# Fitting a minibinder to a Crinkler effector domain

The target is the Crinkler effector protein N-terminal domain-containing protein of Rhizophagus irregularis, and the binder is a 91-residue minibinder.

Target sequence: MDDEIMDDEIILNCIVKESPGTIFQVSINKKKSIYKLKKEIKKELSDAFQNIDPIGIKLWSVQLRQNDSRLTQLRNYSASEVDNLGKEAQYSTFEVGEYFNTNVRDNIHVIVQGRRISLQQLMNSE

Starting binder: SSEAKREILNLFKAVKSERVIMFMLRLLAEIYPSLAKALARATKSGDFDNFDIDKYDLKGYNLDDFEDFDDSYSEEDKRTLRGFVRALKNV

Structure prediction before any mutation:
């Protein structure tokens, strides 16, 4: 097994904002794009997310303990409130390692939101 | 290149699938936000007649990871998306 490849592999603990009761893990090479991470995360999502394109998945880089009391309320947070917990991985073209680290192995590293952005929201942004 | 820019515009004129249109716009919004906003407006109005894509200065991005797409797309839609990504690579 190539040691250089194993050195770049990370395991991210993820939760879904809309249903934060289950933590799931995704393994990925940190040199891969955020788009590839979104595709891997999509594979773990329930049937309710089947028609959500990975490009539309939002991710936040966070460092939360798995017993953080804010997790039970995460479903009710607005996107701007999630921005107070961590940093959005805004660019799907960037490397995973630019946004995420696993220095604390047992933390929650990723908050996932699978909702689509409407045409009207794209017209009004920026 | 002007040829690649016109290919992008032609794809927006021709594609009817809302999912494909939204993929194209979401990717563009990350890398060319002004173009994405203008194309979103043209898509909503249906009016591309005076759209001047050449006024947008577009630089290439590394899009190598955008080679495959969600399994729920039809093969025709995947071919369209591959064409879109190829055009973006050649601007």
């Amino acid at each position: 097994m190539d040691d250089e490849i194993m050195d770049d592999e990370i395991i991210l603990n993820c939760i879904v904002k809309e249903s934060p009761g289950t933590i799931f893990q995704v393994s990925i090479n940190k040199k891969k794009s955020i788009y590839k991470l979104k595709k891997e995360i999509k594979k773990e999502l329930s049937d309710a997310f089947q028609n959500i394109d990975p490009i539309g998945i939002k991710l936040w880089s966070v460092q939360l303990r798995q017993n953080d009391s804010r997790l039970t309320q995460l479903r009710n947070y607005s996107a701007s409130e999630v921005d107070n917990l961590g940093k959005e991985a805004q660019y799907s073209t960037f490397e995973v390692g630019e946004y995420f680290n696993t220095n604390v192995r047992d933390n929650i590293h990723v908050i996932v939101q699978g909702r689509r952005i409407s045409l009207q929201q794209l017209m009004n942004s920026e | 290149s002007s040829e690649a820019k016109r290919e992008i515009l032609n794809l927006f004129k021709a594609v009817k699938s809302e999912r494909v249109i939204m993929f194209m716009l979401r990717l563009l919004a990350e890398i060319y936000p002004s173009l994405a906003k203008a194309l979103a407006r043209a898509t909503k109005s249906g009016d591309f007649d005076n759209f001047d894509i050449d006024k947008y200065d577009l630089k290439g991005y590394n899009l190598d990871d955008f080679e495959d797409f969600d399994d729920s797309y039809s093969e025709e839609d995947k071919r369209t998306l591959r064409g879109f990504v190829r055009a973006l690579k050649n601007v």

The site combines nonpolar target residues (I55, L119, L122, M123) with polar and charged ones (S33, K39, K42, D53, S92). The binder meets it with helices 2 and 3 and a long loop. All structures and binding outcomes here are computed, not measured. Each trial makes substitutions in the baseline, the best binder so far.

## 1. F23H + L63E

F23, in helix 2, rests against target D53 and I55, while L63, in the loop, grazes target T93. Together the substitutions lower predicted affinity, and the baseline stands. The variant has no reliable pose. Both changes make a hydrophobic side chain more polar, but their effects cannot be separated.

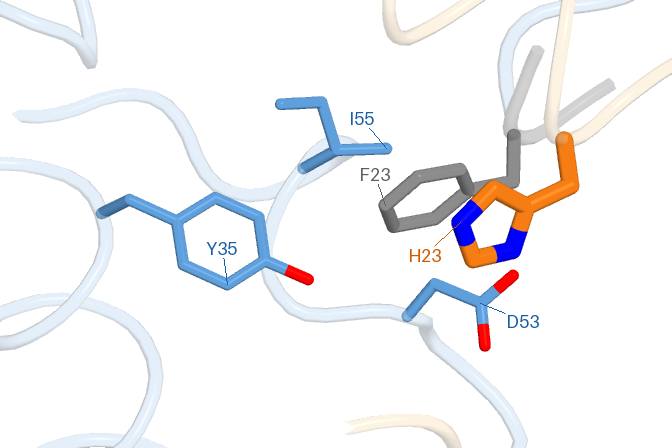
F23H near target Y35, D53 and I55, with the old side chain gray, the new one orange and target residues blue. Dashes in these pictures mark polar contacts in a single prediction; a bond that most other predictions lack is treated as absent in the text.

## 2. I31R + K44R + D68E + Y73H

I31 brushes target T93, and K44 contacts target Q120 and M123. In the loop, D68 bonds to target Y35 and K39, and Y73 hydrogen-bonds to target D53. The variant seems, in the model, to bind far less strongly and is dropped. Its placement is uncertain, so contacts cannot single out a cause.

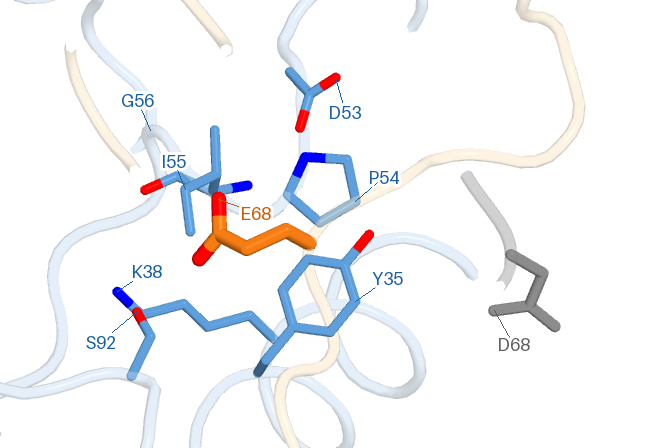
D68E, laid onto the earlier design's pose, near target Y35, K38 and D53.

## 3. M22Y

M22, in helix 2, lies against target S118, L119 and L122. Tyrosine is predicted to enhance affinity and is carried forward. It keeps both leucine contacts and reaches target G56, while binder E18 and I21 now meet target L119. A broad ring probably covers this nonpolar surface better than flexible methionine, although a few neighboring contacts lapse.

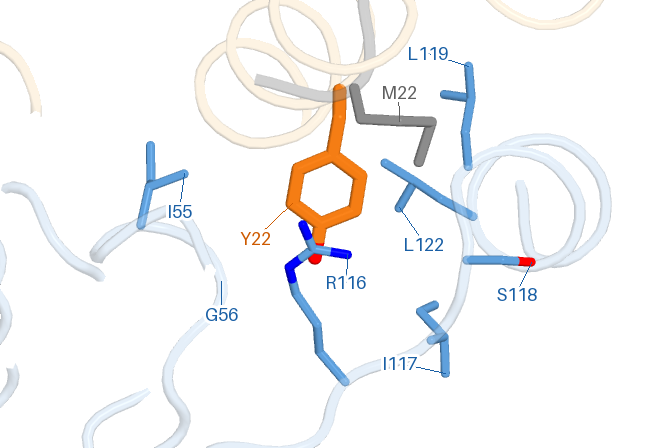
M22Y beside target G56, L119 and L122.

## 4. L27Y + K44T + D70Y + S72E

L27 touches target I55, and K44 contacts target M123 and N124. D70 forms a salt bridge with target K42, which S72 only skims. Predicted binding deteriorates sharply, leaving the baseline in place. No dependable pose emerges. Removing the acid at 70 or crowding position 27 could each contribute.

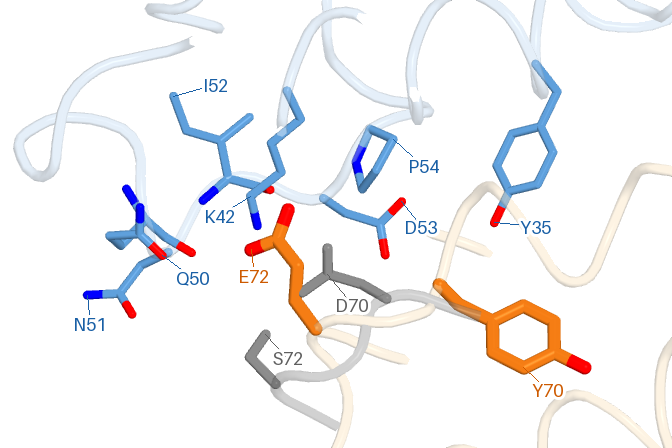
D70Y and S72E, laid onto the earlier design's pose, near target K42, Q50 and P54.

## 5. L27Y + F69A

L27 sits against target I55, and the backbone of loop residue F69 hydrogen-bonds to target K39. On prediction, this variant may well bind far less tightly, and it is discarded. Again the pose is unresolved. L27Y appears in two heavy losses, but never alone, and removing the F69 ring might itself loosen the loop.

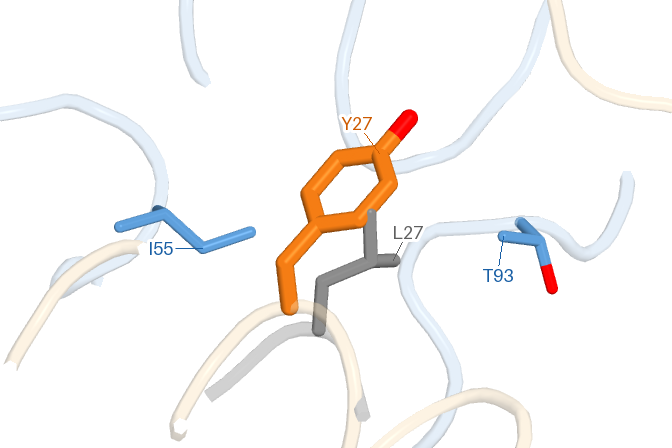
L27Y near target I55 and T93.

## 6. A29K

A29, in helix 2, makes only glancing contact with target E126. Modeling suggests that with lysine the binder retains about the same affinity, so the baseline is unchanged. K29 merely brushes target L122 and S125, apparently too lightly to matter.

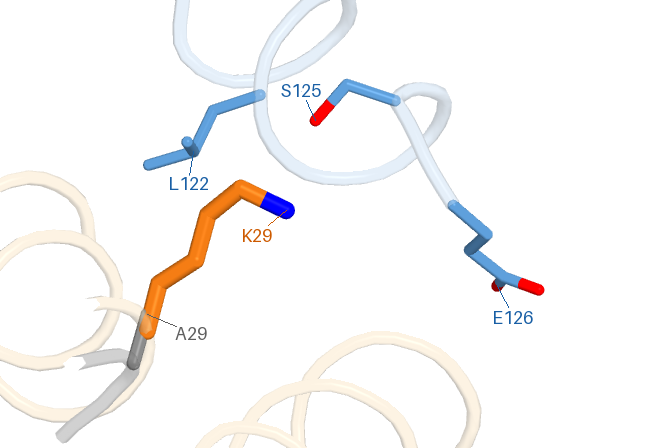
A29K near target L122, S125 and E126.

## 7. E18D + R26A + T43K + K44N

In helix 2, E18 touches target L119, and R26 touches target I55 while lying near positively charged target K38. In helix 3, T43 and K44 meet target M123, with K44 also hydrogen-bonding to target N124. The set raises predicted affinity, and all four are kept.

Each new residue retains its predecessor's nonpolar contact, and binder F66 now reaches target I55. Alanine at 26 removes a like-charge pairing, a plausible source of the gain, though no variant isolates it.

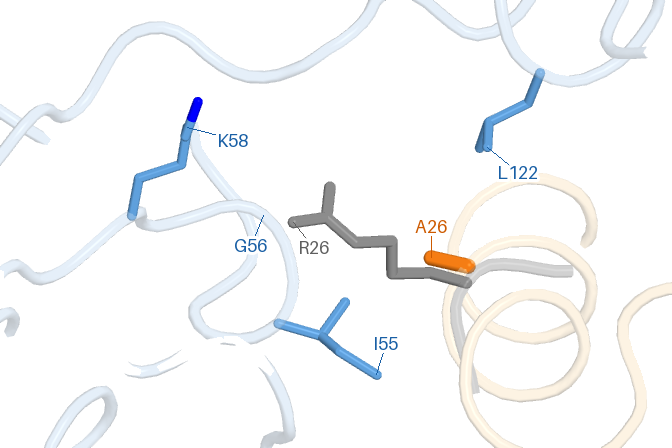
R26A near target I55, G56 and K58.

## 8. V91A

V91, the binder's last residue, has no lasting contact with the target. The variant seems to bind about as strongly in the model and is not adopted. Alanine likewise stays clear of the target, which probably explains the indifference.

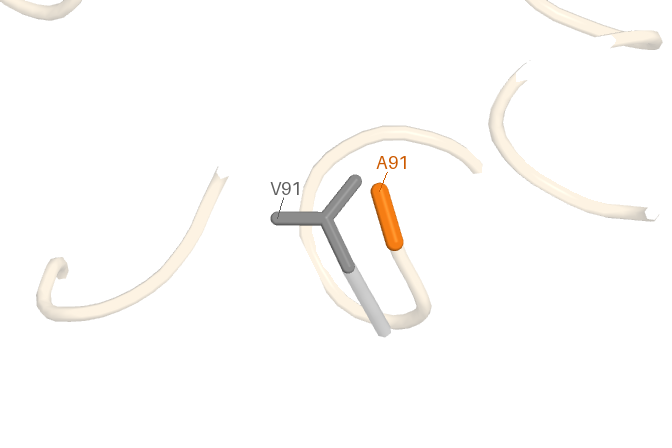
V91A, with no target residue close enough to draw.

## 9. V15P + A29K

Neither V15, in the loop before helix 2, nor A29 steadily touches the target in this baseline. The pair is predicted to enhance affinity and is carried forward. K29 now lies along target L122 and hydrogen-bonds to the backbone of target S125. P15 makes no steady contact but might stiffen the approach to the helix. Since A29K alone was neutral on an earlier baseline, the gain may depend on proline or on the intervening substitutions.

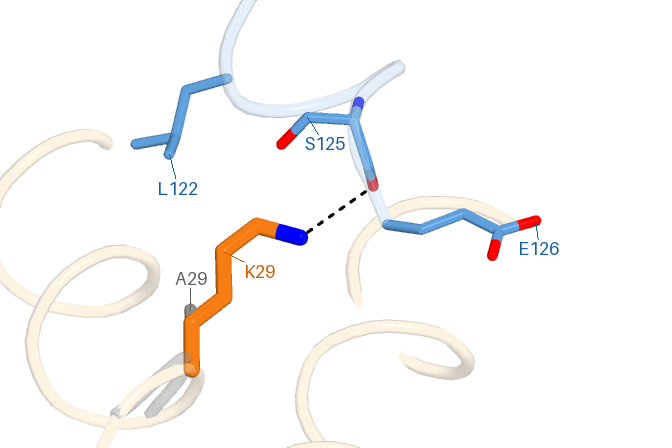
A29K beside target L122, S125 and E126.

## 10. L27E

L27, in helix 2, leans on target I55. With glutamate, predicted binding deteriorates steeply, and leucine stays. E27 only skims target I55, S92 and T93, and new salt bridges elsewhere do not compensate. A charge is probably a poor replacement for a hydrocarbon side chain beside isoleucine.

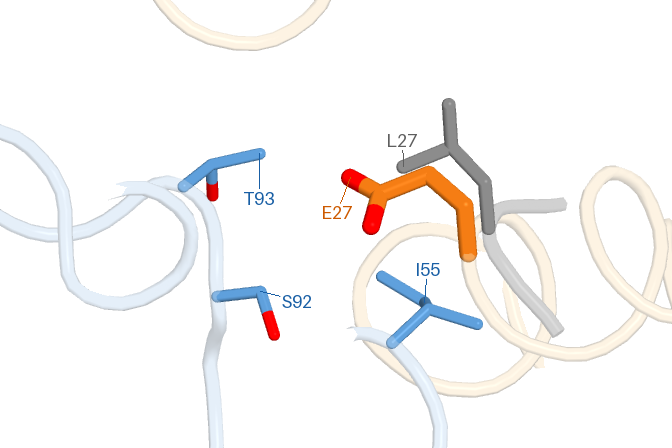
L27E near target I55, S92 and T93.

## 11. K29G + L63T

K29 engages target L122 and S125, whereas L63 just reaches target T93. The modeled variant may well bind far less tightly and is set aside. Neither new residue holds a steady contact. Glycine gives up the lysine's interactions and may weaken helix 2, but threonine could also unsettle the loop.

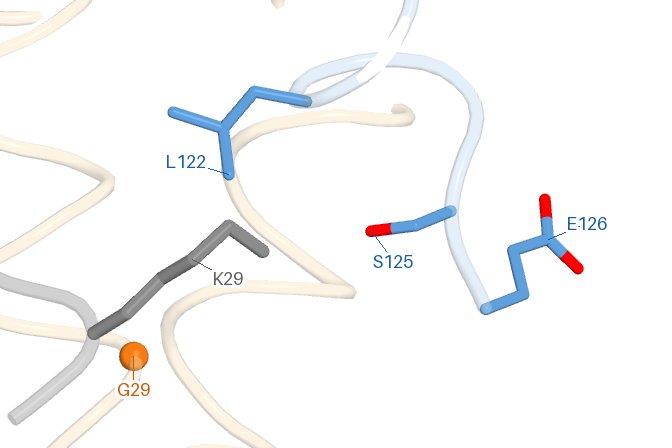
K29G near target L122, S125 and E126.

## 12. S34A

S34, in helix 3, has no persistent target contact. Modeling suggests that the binder keeps roughly its affinity, and the baseline stands. A34 also stays off the interface, consistent with a position that contributes little to recognition.

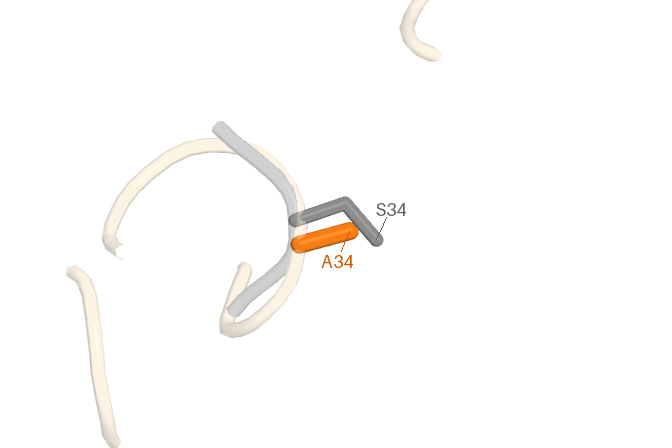
S34A, with no target residue close enough to draw.

## 13. Y73F

Loop residue Y73 rests against target D53 and hydrogen-bonds to it. Removing its hydroxyl lowers predicted affinity, so tyrosine is retained. F73 loses the bond and only grazes D53, and binder F23 also loses contact with that aspartate. The hydroxyl probably secures the ring beside the carboxylate.

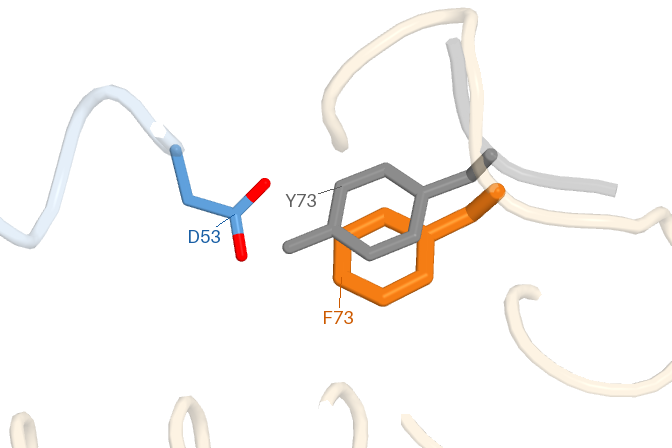
Y73F beside target D53.

## 14. E30S + K43I

E30, in helix 2, lies against target Y91 and S92, hydrogen-bonding to both the side chain and backbone of S92. K43 touches target M123. The variant seems to bind far less strongly in the model and is dropped. I43 still meets M123, but S30 makes only faint contacts and neither hydrogen bond. Serine's shorter reach is the likelier cause, though it is not tested alone.

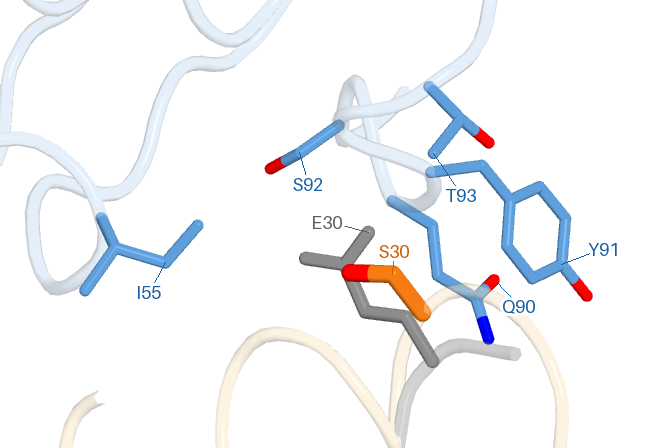
E30S near target Q90, Y91, S92 and T93.

## 15. L25I

L25, in helix 2, contacts target L122 and M123. Isoleucine is predicted to enhance affinity and is carried forward. It keeps both partners, while binder I21 gains target M123, Y22 gains target R116, and R19 hydrogen-bonds to the backbone of target N51. The different branching may seat the helix more snugly.

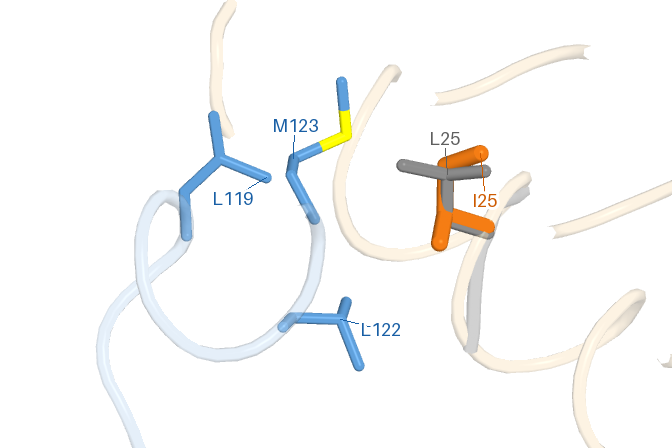
L25I against target L119, L122 and M123.

## 16. R19S

R19, in helix 2, bonds to the backbone of target N51 but lies near like-charged target K42. Predicted binding deteriorates with serine, and arginine stays. S19 has no steady contact, suggesting that the long side chain's interactions outweigh its repulsion.

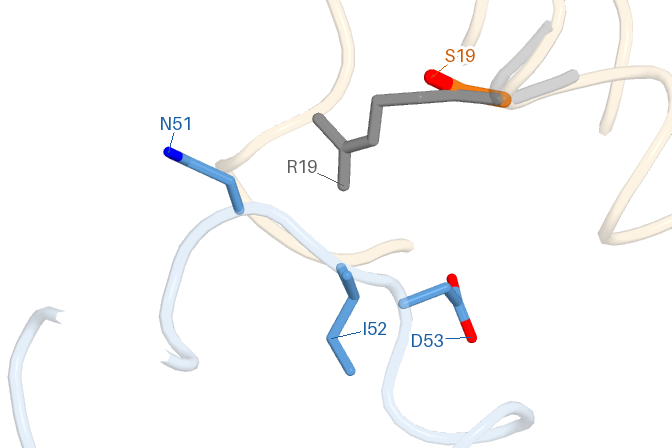
R19S near target N51, I52 and D53.

## 17. L63Q

L63, in the loop, has only slight contact with target T93. Taken alone, glutamine here may well leave the binder far weaker, by prediction, and it is not kept. Q63 meets target S33 and the loop gains contacts, while binder R19 and Y22 lose target N51 and R116, respectively.

The old leucine's faint contact does not explain so large a loss. It may instead organize the binder's own loop, which would fit the losses in variants carrying L63E and L63T.

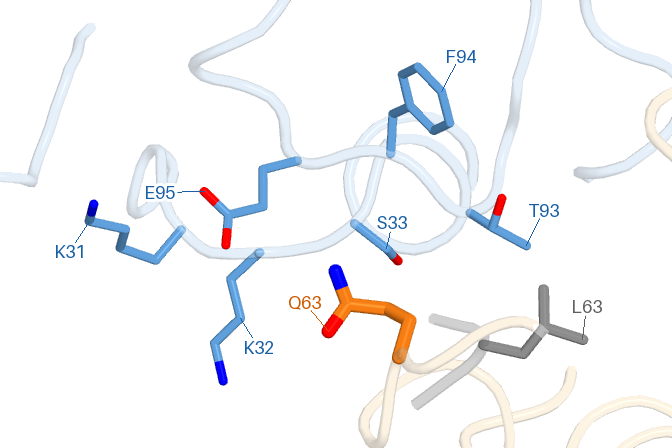
L63Q, with the old binder laid onto the new pose, near target K32, S33 and T93.

## 18. K29Y

K29 lies along target L122 and bonds to the backbone of target S125. Modeling suggests that with tyrosine the binder loses affinity, so lysine remains. Y29 preserves both interactions, but binder L27 loses target I55, and Y22 trades target R116 for R115. The bulky ring may shift helix 2.

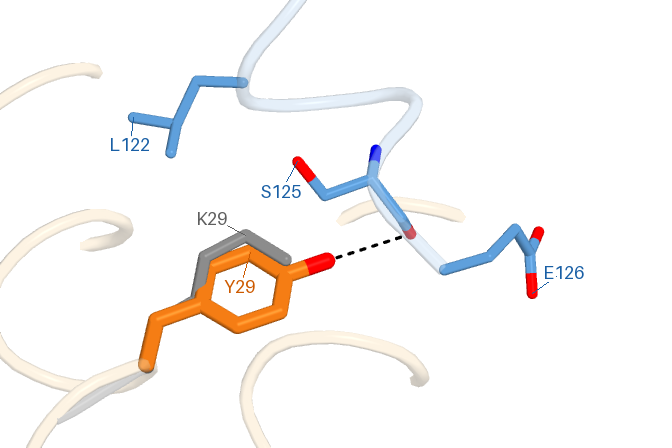
K29Y beside target L122, S125 and E126.

## What the target asks of a binder

The best design comes from trial 15 and carries V15P + E18D + M22Y + L25I + R26A + A29K + T43K + K44N. It is predicted to bind far better than the starting binder, with a confidently modeled interface.

Final binder: SSEAKREILNLFKAPKSDRVIYFMIALLKEIYPSLAKALARAKNSGDFDNFDIDKYDLKGYNLDDFEDFDDSYSEEDKRTLRGFVRALKNV

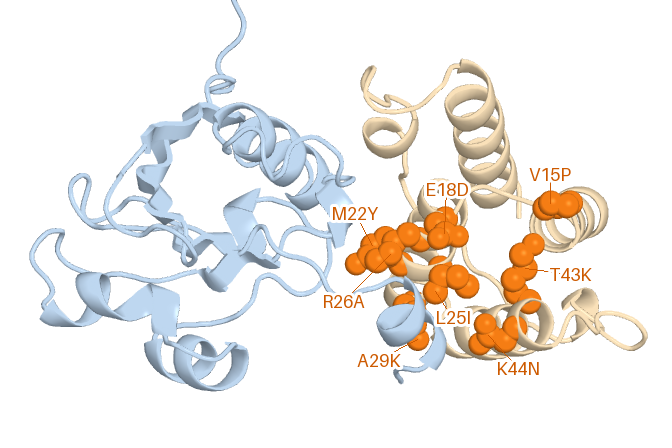
The final complex, with the target pale blue, the binder pale orange and side chains that differ from the start as orange spheres.

The predictions favor a largely nonpolar face on helix 2. Tyrosine at 22 and isoleucine at 25, alongside I21, cover target L119, L122 and M123, while F23, A26 and L27 meet target I55. Helix 3 also contacts target M123 through A40, K43 and N44.

Around this core, they favor polar side chains with enough reach: arginine at 19 for target N51, lysine at 29 for target S125 and tyrosine at 73 for target D53. Glutamate at 30 for target S92, aspartate at 70 for target K42 and a small neutral residue at 26 also look suitable, though their evidence comes from combined substitutions.

They disfavor an acid at 27, an aromatic ring at 29, shortening 19 to serine and removing the hydroxyl at 73. Positions 34 and 91 tolerate alanine, but the predictions argue against polar replacements for L63, however little it touches the target.